# Shaping a nanobody around a leucine on spermidine N(1)-acetyltransferase

A leucine on one helix of spermidine N(1)-acetyltransferase from Bacteroidota lay at the heart of this modelled binding site, ringed by side chains from a 115-residue nanobody. None of these nanobodies was made or assayed, and every structure and binding effect is a prediction.

Target sequence: MYYNIVFETNRLIFRLFTMEDAALIYELNSDPDVVRYTLDPMHSLQQAQDVLEKVILPQYALYNHGRWAVHEKSNLNFIGWCGLKCRPELNEIDLGYRFKKESWGKGFATEAAFASLEYGFSKLELKRIMGRALPENLASISVLEKCGMQYLGEEVIEGLLHKTYEKTALLHL

Starting nanobody: EVQLVESGGGLVQTGDSLRLSCAASGSISPIDLYAWFRQAPGKQRELVARVNKYDQTYYADFAKVRFTISRDTAKQTVYLQMSSLRPEDTAVYYCAVIIKDVVYWGQGTQVTVSS

Co-folded model of the target and the binder:
Amino acid sequence: MYYNIVFETNRLIFRLFTMEDAALIYELNSDPDVVRYTLDPMHSLQQAQDVLEKVILPQYALYNHGRWAVHEKSNLNFIGWCGLKCRPELNEIDLGYRFKKESWGKGFATEAAFASLEYGFSKLELKRIMGRALPENLASISVLEKCGMQYLGEEVIEGLLHKTYEKTALLHL
Amino acid sequence: EVQLVESGGGLVQTGDSLRLSCAASGSISPIDLYAWFRQAPGKQRELVARVNKYDQTYYADFAKVRFTISRDTAKQTVYLQMSSLRPEDTAVYYCAVIIKDVVYWGQGTQVTVSS
């Protein structure tokens, strides 16, 4: 069993990444199908190590959340990442997920995204979480909608058009 | 190259105050977030406080009452005002900043609080 479990769903385990996970991150992000709409492929293990050290792990220290490693319970295989990234340049918290191609079509992204939102609102007491997808990324849009996120319109971020979604903590929940 | 220069640490007595400073230089891009961390001997580095470029702050529970984070945007400088210092505040204090998603760290400044 892995250390640093954050939470679980019926089929999934969420844990903190460590520096030992660079190979998993490299494998996930070197697949061109996986990074098709994110446009951020990794070309070396060193890039994955740098992202862990300088981006992913510091988010845990700064915010007590970030991108989490996701495993399937039935076989303990690593299947991708999902989580709540803080975007201080936008003053926002962003739901993000990325799954290995062999894990697609099983509802894992929706299950993971929904559980991450619930964790953010209930355990982390976050007030507002954003989700963004390129208009042509229909699969990601479907996940955001299935999670009950409200469509806010389109924005240009870093030169690319995004569909922007939002979910907020409800006072009577 | 981004450089963080920390100052203001030292040896003080219980009940004293200190103000730490950290000046950032070498970046063309805006600093999105400033933070202070500390690390006591044998312990993990822990967040003390952070402030983003919209002046929204967060404090660890031990810091909420006694410490104040602030910044001077024109000087790209972040401060930590520490009051009512206690021996358990003894640690190396590190400055950190986020620029374009990347975290940069200072080298740390020692704060020692004697009884």

Residues are numbered sequentially along each chain, not by an antibody convention. The target's leucine, Leu62, shared a helical surface with Lys54, Val55, Pro58, Ala61 and Tyr63. Nearby, a target loop carried Pro88, Glu89 and Leu90, flanked by the strand residues Lys85 and Asn91. The nanobody met this site with its three binding loops, CDR1 to CDR3, and with framework residues Phe37 and Leu47.

Each candidate was built from, and compared with, the best design so far, called the template. All changes were made in the nanobody.

## CDR3 between the helix and the loop

The first change, I98E, replaced a CDR3 isoleucine that packed against the target's Leu62 and Pro88. The modelled interaction got much stronger, and this candidate became the template. Glu98 kept the Pro88 contact, gave up Leu62 and formed a hydrogen bond to the target's Tyr63. A carboxylate can accept a bond from a tyrosine hydroxyl, as isoleucine cannot, so this spot probably suited a polar group. The gain came even though the nanobody's Asp101 now lay near the target's similarly charged Glu89.

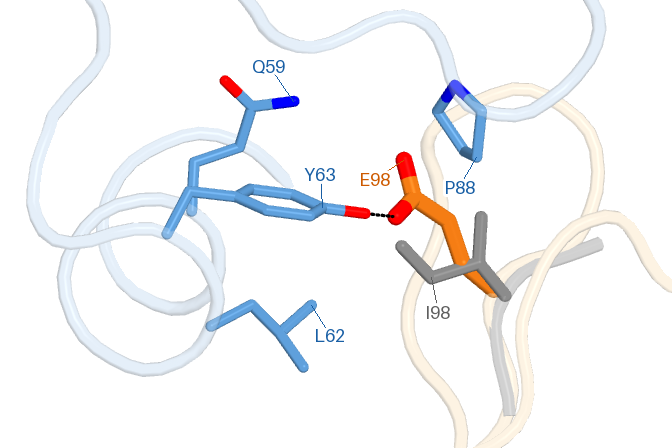
I98E beside target Gln59, Leu62, Tyr63 and Pro88, with the old side chain in gray, the new one in orange and target residues in blue. These views use one predicted model apiece and draw its polar contacts as dashes; the discussion ignores those that don't recur across predictions.

Further along CDR3, K100R exchanged a lysine that had no lasting contact with the target. Predicted affinity was essentially unchanged, and the template kept Lys100. The arginine found no partner either, as might be expected when one positive side chain replaces another away from the contact surface.

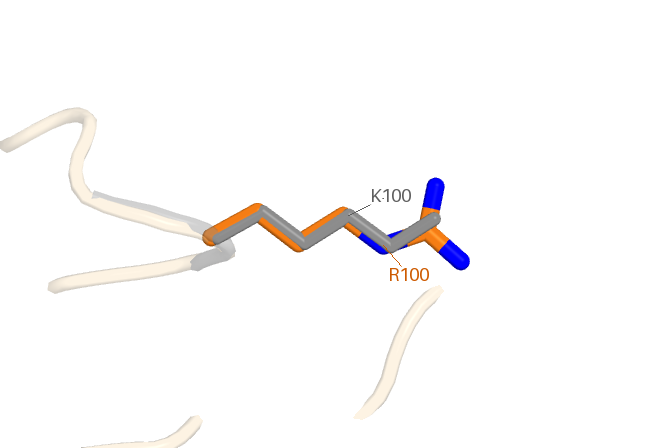
K100R, with no target residue near enough to be drawn.

## Around Asn91 and Glu89

In CDR2, N52W altered an asparagine that was hydrogen-bonded to the target's Asn91. The candidate was predicted to bind far more weakly and was set aside. It could not be placed reliably on the target, so its contacts were unknown. A plausible explanation is that tryptophan's large ring could neither fit the space nor reproduce the bond made by a small amide.

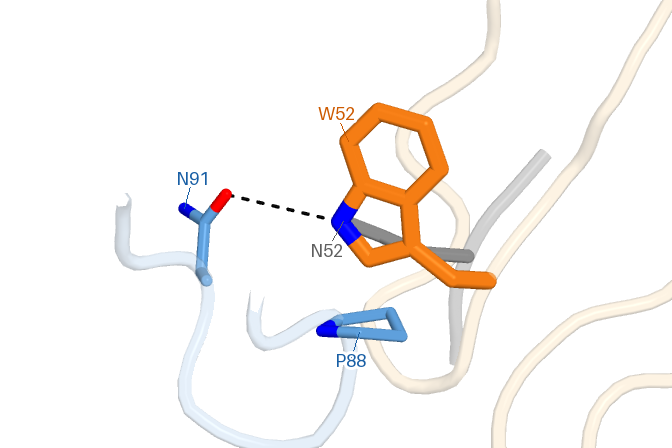
N52W beside target Pro88 and Asn91.

The next candidate combined N52L, K53H, Q56W and D101L. In the template, Asn52 and Gln56 of CDR2 hydrogen-bonded to the target's Asn91, and Lys53 rested against its Glu89. Asp101 of CDR3, also near Glu89, formed a salt bridge with the target's Lys85. The modelled interface deteriorated severely, and no dependable binding arrangement emerged. Replacing so many polar partners with hydrophobic groups may have been the cause, but no single change could be blamed.

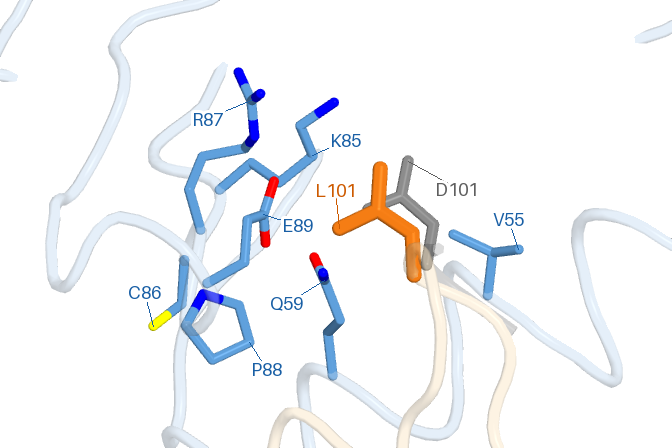
D101L, one of this candidate's changes, with target residues including Val55, Lys85, Pro88 and Glu89.

D32Y replaced a CDR1 aspartate that lay against the target's Pro88 and Glu89, placing negative charge next to negative charge. This change was expected to reduce affinity sharply and was not kept. Tyr32 touched the same target residues without the repulsion, but the nanobody's Asn52 lost its hydrogen bond to Asn91. The larger ring may have shifted the fit against the loop, costing more than the removal of the charge saved.

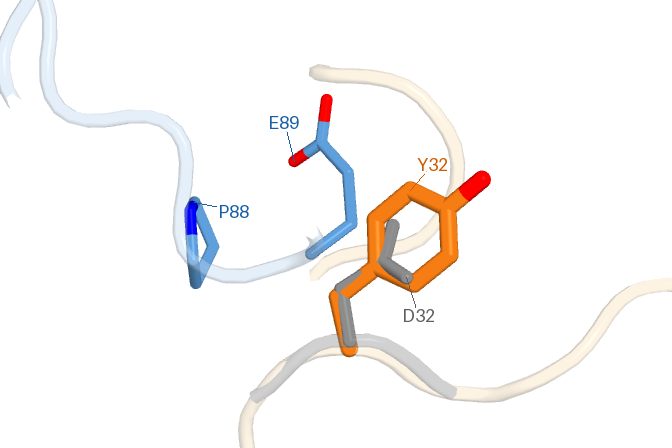
D32Y beside target Pro88 and Glu89.

With K53R, arginine took the place of the CDR2 lysine resting on the target's Glu89. The modelled interaction stayed about as strong, so Lys53 remained. Arg53 leaned on Glu89 in the same way, suggesting that either long, positive side chain served beside this acidic residue.

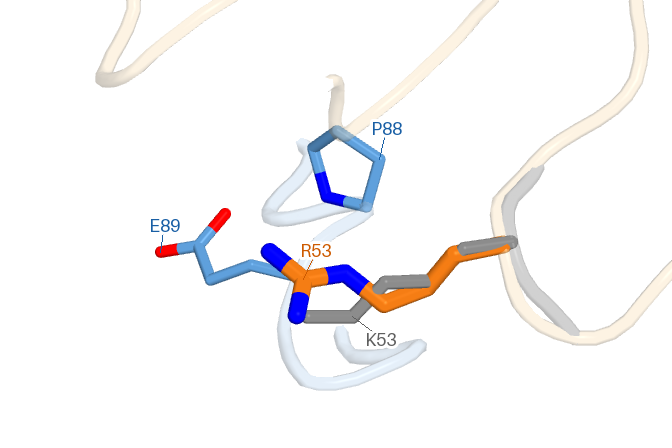
K53R beside target Pro88 and Glu89.

## The Leu62 patch and its borders

L33A shortened a CDR1 leucine that spanned the target's Leu62, Tyr63 and Pro88. The candidate was predicted to bind more weakly, and the template stood. Ala33 reached only Pro88. Leucine had apparently filled a hydrophobic space between helix and loop that a methyl group was too small to bridge.

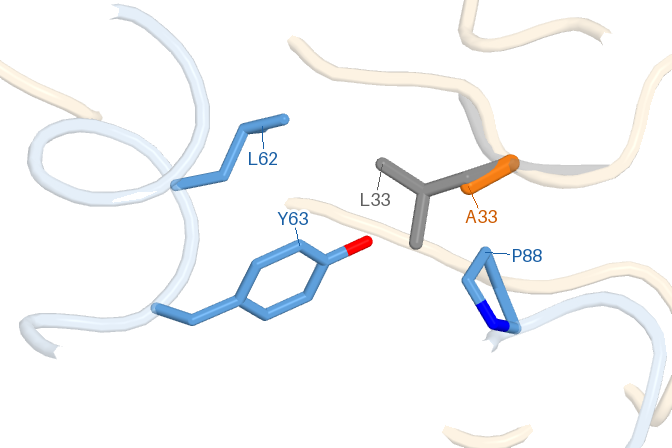
L33A beside target Leu62, Tyr63 and Pro88.

R50Y, Y54R, D101S and V103E were then made together. In CDR2, Arg50 had hydrogen-bonded to the backbone of the target's Leu62 and packed against Tyr63. Tyr54 had bonded to the backbone of Glu89 and lain along the stretch from Glu89 to Asn91. In CDR3, Asp101 had paired with the target's Lys85, while Val103 had touched Pro58 and shared a backbone-to-backbone hydrogen bond with Lys54.

The modelled interaction got much weaker, and the candidate was dropped without a trustworthy model of its complex. Attachments across the whole site had been altered at once, so their separate importance remained unknown.

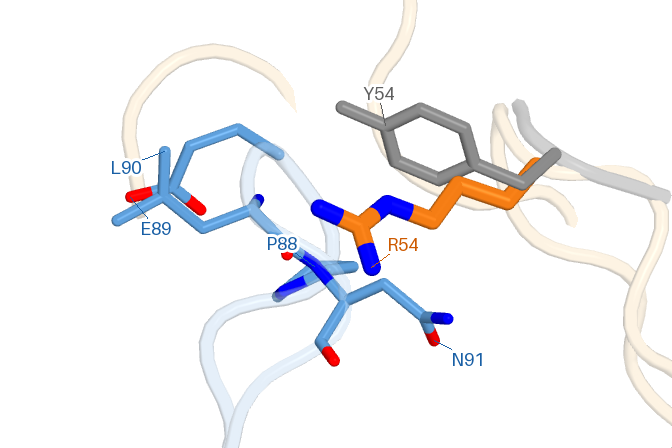
Y54R, with the candidate overlaid on the template's pose, beside target Pro88, Glu89, Leu90 and Asn91.

Another combination joined L33A, N52T, Q56Y and V102L. It involved the leucine on the target's Leu62, Tyr63 and Pro88, the CDR2 amides bonded to Asn91, and a CDR3 valine against Lys54. Together these changes were expected to reduce affinity greatly, and none was kept. The candidate's position on the target was uncertain. L33A had been unfavorable alone, and disturbing the partners of Asn91 may have deepened the loss.

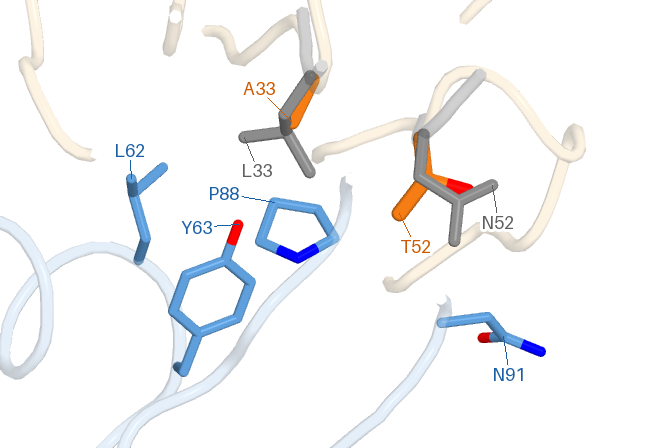
L33A and N52T beside target Leu62, Tyr63, Pro88 and Asn91.

## The outer edges of the site

Y54H changed the CDR2 tyrosine that bonded to the backbone of the target's Glu89 and packed along Glu89, Leu90 and Asn91. The modelled interface improved, making this the new template. His54 preserved the backbone bond and the Asn91 contact while shedding the other packing, and the nanobody's Asp101 was no longer close to Glu89. A smaller polar ring may have sat more comfortably against the loop. Touching more of the target had not been an advantage here.

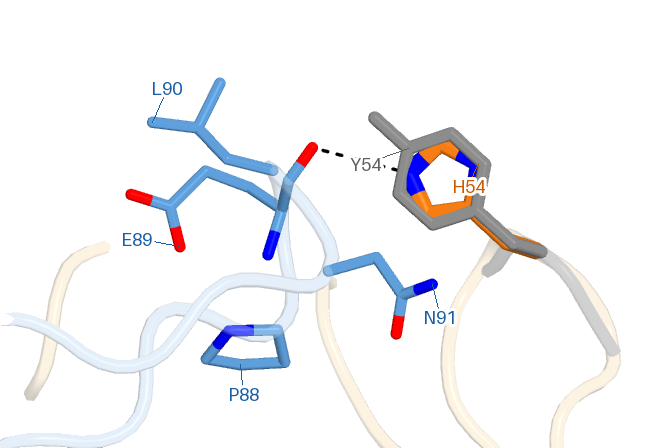
Y54H beside target Pro88, Glu89, Leu90 and Asn91.

The following candidate carried S29Y, I31V, Q56K and V102Y. Ser29 and Ile31 of CDR1 had no persistent target contacts. By this stage Gln56 only brushed the target's Asn91, and Val102 only grazed Lys54 and Val55. The candidate was predicted to bind more tightly, and all four changes entered the template.

Tyr102 now packed against Lys54 and Val55, whereas Tyr29 and Val31 stayed clear of the target and Lys56 remained marginal. An aromatic ring can cover a valine and the hydrocarbon stem of a lysine, which made Tyr102 a plausible contributor, although it was never tried alone. Meanwhile Leu33 lost touch with the target's Tyr63, and Glu98 lost its bond to that tyrosine and came near Glu89. That hydrogen bond was evidently dispensable in this setting.

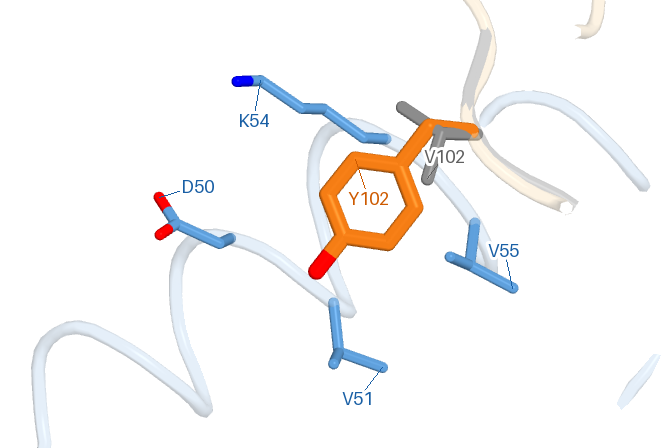
V102Y beside target Asp50, Val51, Lys54 and Val55.

## The surface between Leu62 and Lys85

E98D shortened the CDR3 glutamate, which now packed on the target's Pro88 near the negative charge of Glu89. Predicted affinity held roughly level, and Glu98 was retained. Asp98 made only a faint contact with Pro88. Close packing at this position therefore seemed to matter little, and either acidic side chain was acceptable.

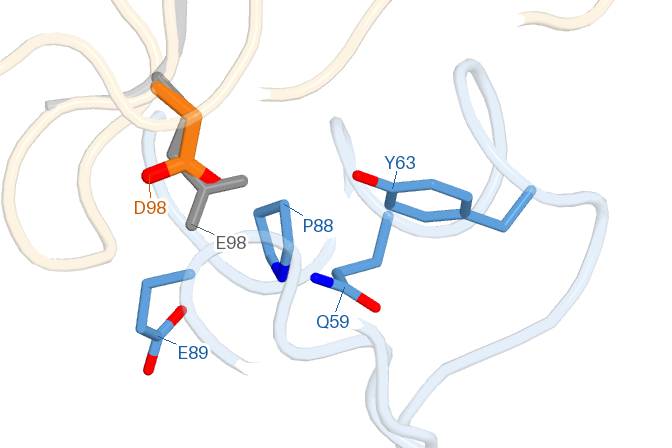
E98D beside target Gln59, Tyr63, Pro88 and Glu89.

D32T, L33S, A35L and D101E came as a group. In CDR1, Asp32 had rested on the target's Glu89, Leu33 had packed against Leu62 and Pro88, and Ala35 had just reached Leu62. Asp101 had touched the target's Val55 and paired with Lys85. The modelled interface deteriorated badly, leaving no credible placement, and the template was unchanged. Serine may have left a gap at position 33, as alanine seemed to, while leucine may have crowded position 35. Neither idea could be separated from the other changes.

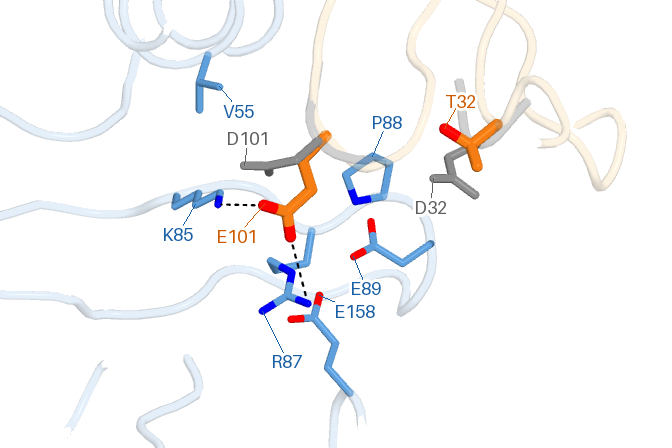
D101E and D32T with target residues including Val55, Lys85, Pro88 and Glu89.

L33Y put an aromatic ring in place of the leucine lying against the target's Leu62 and Pro88. The modelled interaction got far weaker, and Leu33 stayed. No well-defined complex was obtained. Since alanine had also fared poorly, the space probably called for a medium-sized hydrophobic side chain, with tyrosine too bulky or too rigid.

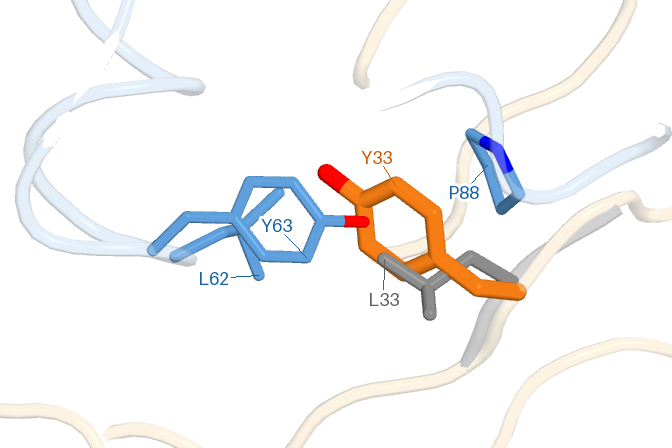
L33Y, with the candidate overlaid on the template's pose, beside target Leu62, Tyr63 and Pro88.

Next came L33F, K56D, E98D and V103A. Leu33 had contacted the target's Leu62 and Pro88, Lys56 had skimmed Asn91, Glu98 had packed on Pro88, and Val103 had met Lys54 and Pro58. This candidate was predicted to bind much more weakly and was not carried forward.

The modelled nanobody had moved to a different surface of the target. There Phe33 touched Ser142 and Glu145, Ala103 touched Leu138, and Asp56 had no stable partner. Asp98 lay against Leu138, hydrogen-bonded to Ser142 and formed a salt bridge with Lys146. These contacts looked attractive individually, but the move more likely reflected a poor fit at the original site, perhaps involving the ring at position 33.

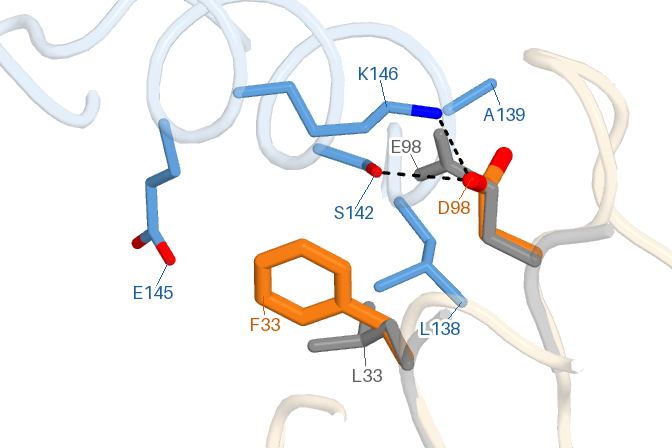
E98D and L33F, with the template overlaid on the candidate's pose, beside target Leu138, Ala139, Ser142, Glu145 and Lys146.

D101L, this time alone, replaced the CDR3 aspartate that touched the target's Val55 and formed the salt bridge with Lys85. The change was expected to reduce affinity substantially, so Asp101 was kept. Leu101 packed against Lys85 but could not balance its charge. Glu98 regained its bond to the target's Tyr63 and moved away from Glu89, yet this did not compensate. The lost charge pair was the likeliest explanation.

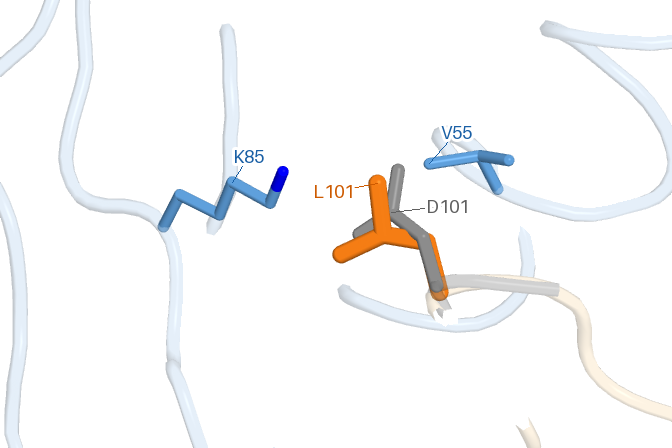
D101L beside target Val55 and Lys85.

A35N enlarged the CDR1 alanine that lightly touched the target's Leu62. The modelled interface deteriorated markedly, with no reliable arrangement of the two proteins, and the change was discarded. Asparagine may have lacked both room and hydrogen-bond partners beside the leucine, or it may have disturbed the nanobody's own packing.

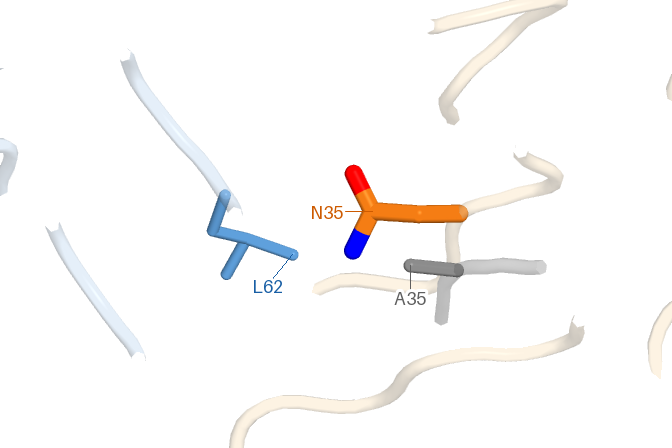
A35N beside target Leu62.

## The whole interface

The best design carried S29Y, I31V, Y54H, Q56K, I98E and V102Y. Its interface was modelled with confidence, and it was predicted to bind far more tightly than the starting nanobody.

Final nanobody: EVQLVESGGGLVQTGDSLRLSCAASGSIYPVDLYAWFRQAPGKQRELVARVNKHDKTYYADFAKVRFTISRDTAKQTVYLQMSSLRPEDTAVYYCAVEIKDYVYWGQGTQVTVSS

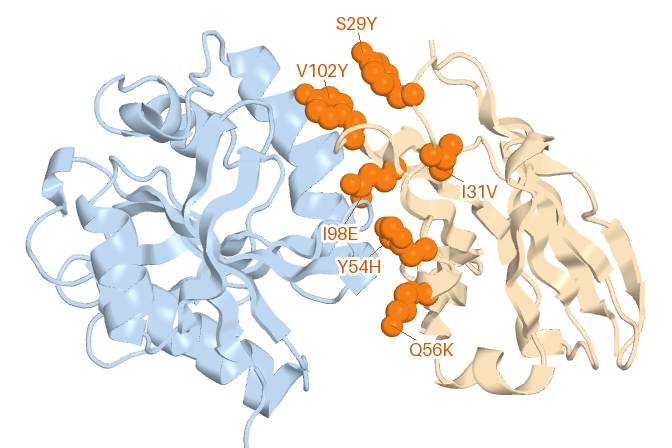
The final complex, with the target in pale blue, the nanobody in pale orange and side chains that differ from the start as orange spheres.

Around the target's Leu62, the predictions favored a snug hydrophobic fit, with leucine at nanobody position 33 and a small alanine at 35. Phe37, Leu47 and the backbone-binding Arg50 completed this patch, though none was changed alone. Farther along the helix, Tyr102 covered Lys54 and Val55, and Val103 met Lys54 and Pro58. Their individual contributions were also unresolved.

Along the stretch from Lys85 to Asn91, the predictions favored polar side chains on the nanobody: Asp101 to pair with Lys85, Asn52 to bond with Asn91, and His54 to bond with the Glu89 backbone. Position 98 did best with an acid, position 53 accepted lysine or arginine, and Asp32 outperformed tyrosine despite the neighboring negative charge.

The predictions argued against shrinking Leu33 or making it aromatic, placing bulky rings at 32 or 52, putting a larger polar group at 35, and trading the Lys85 salt bridge for hydrophobic contact.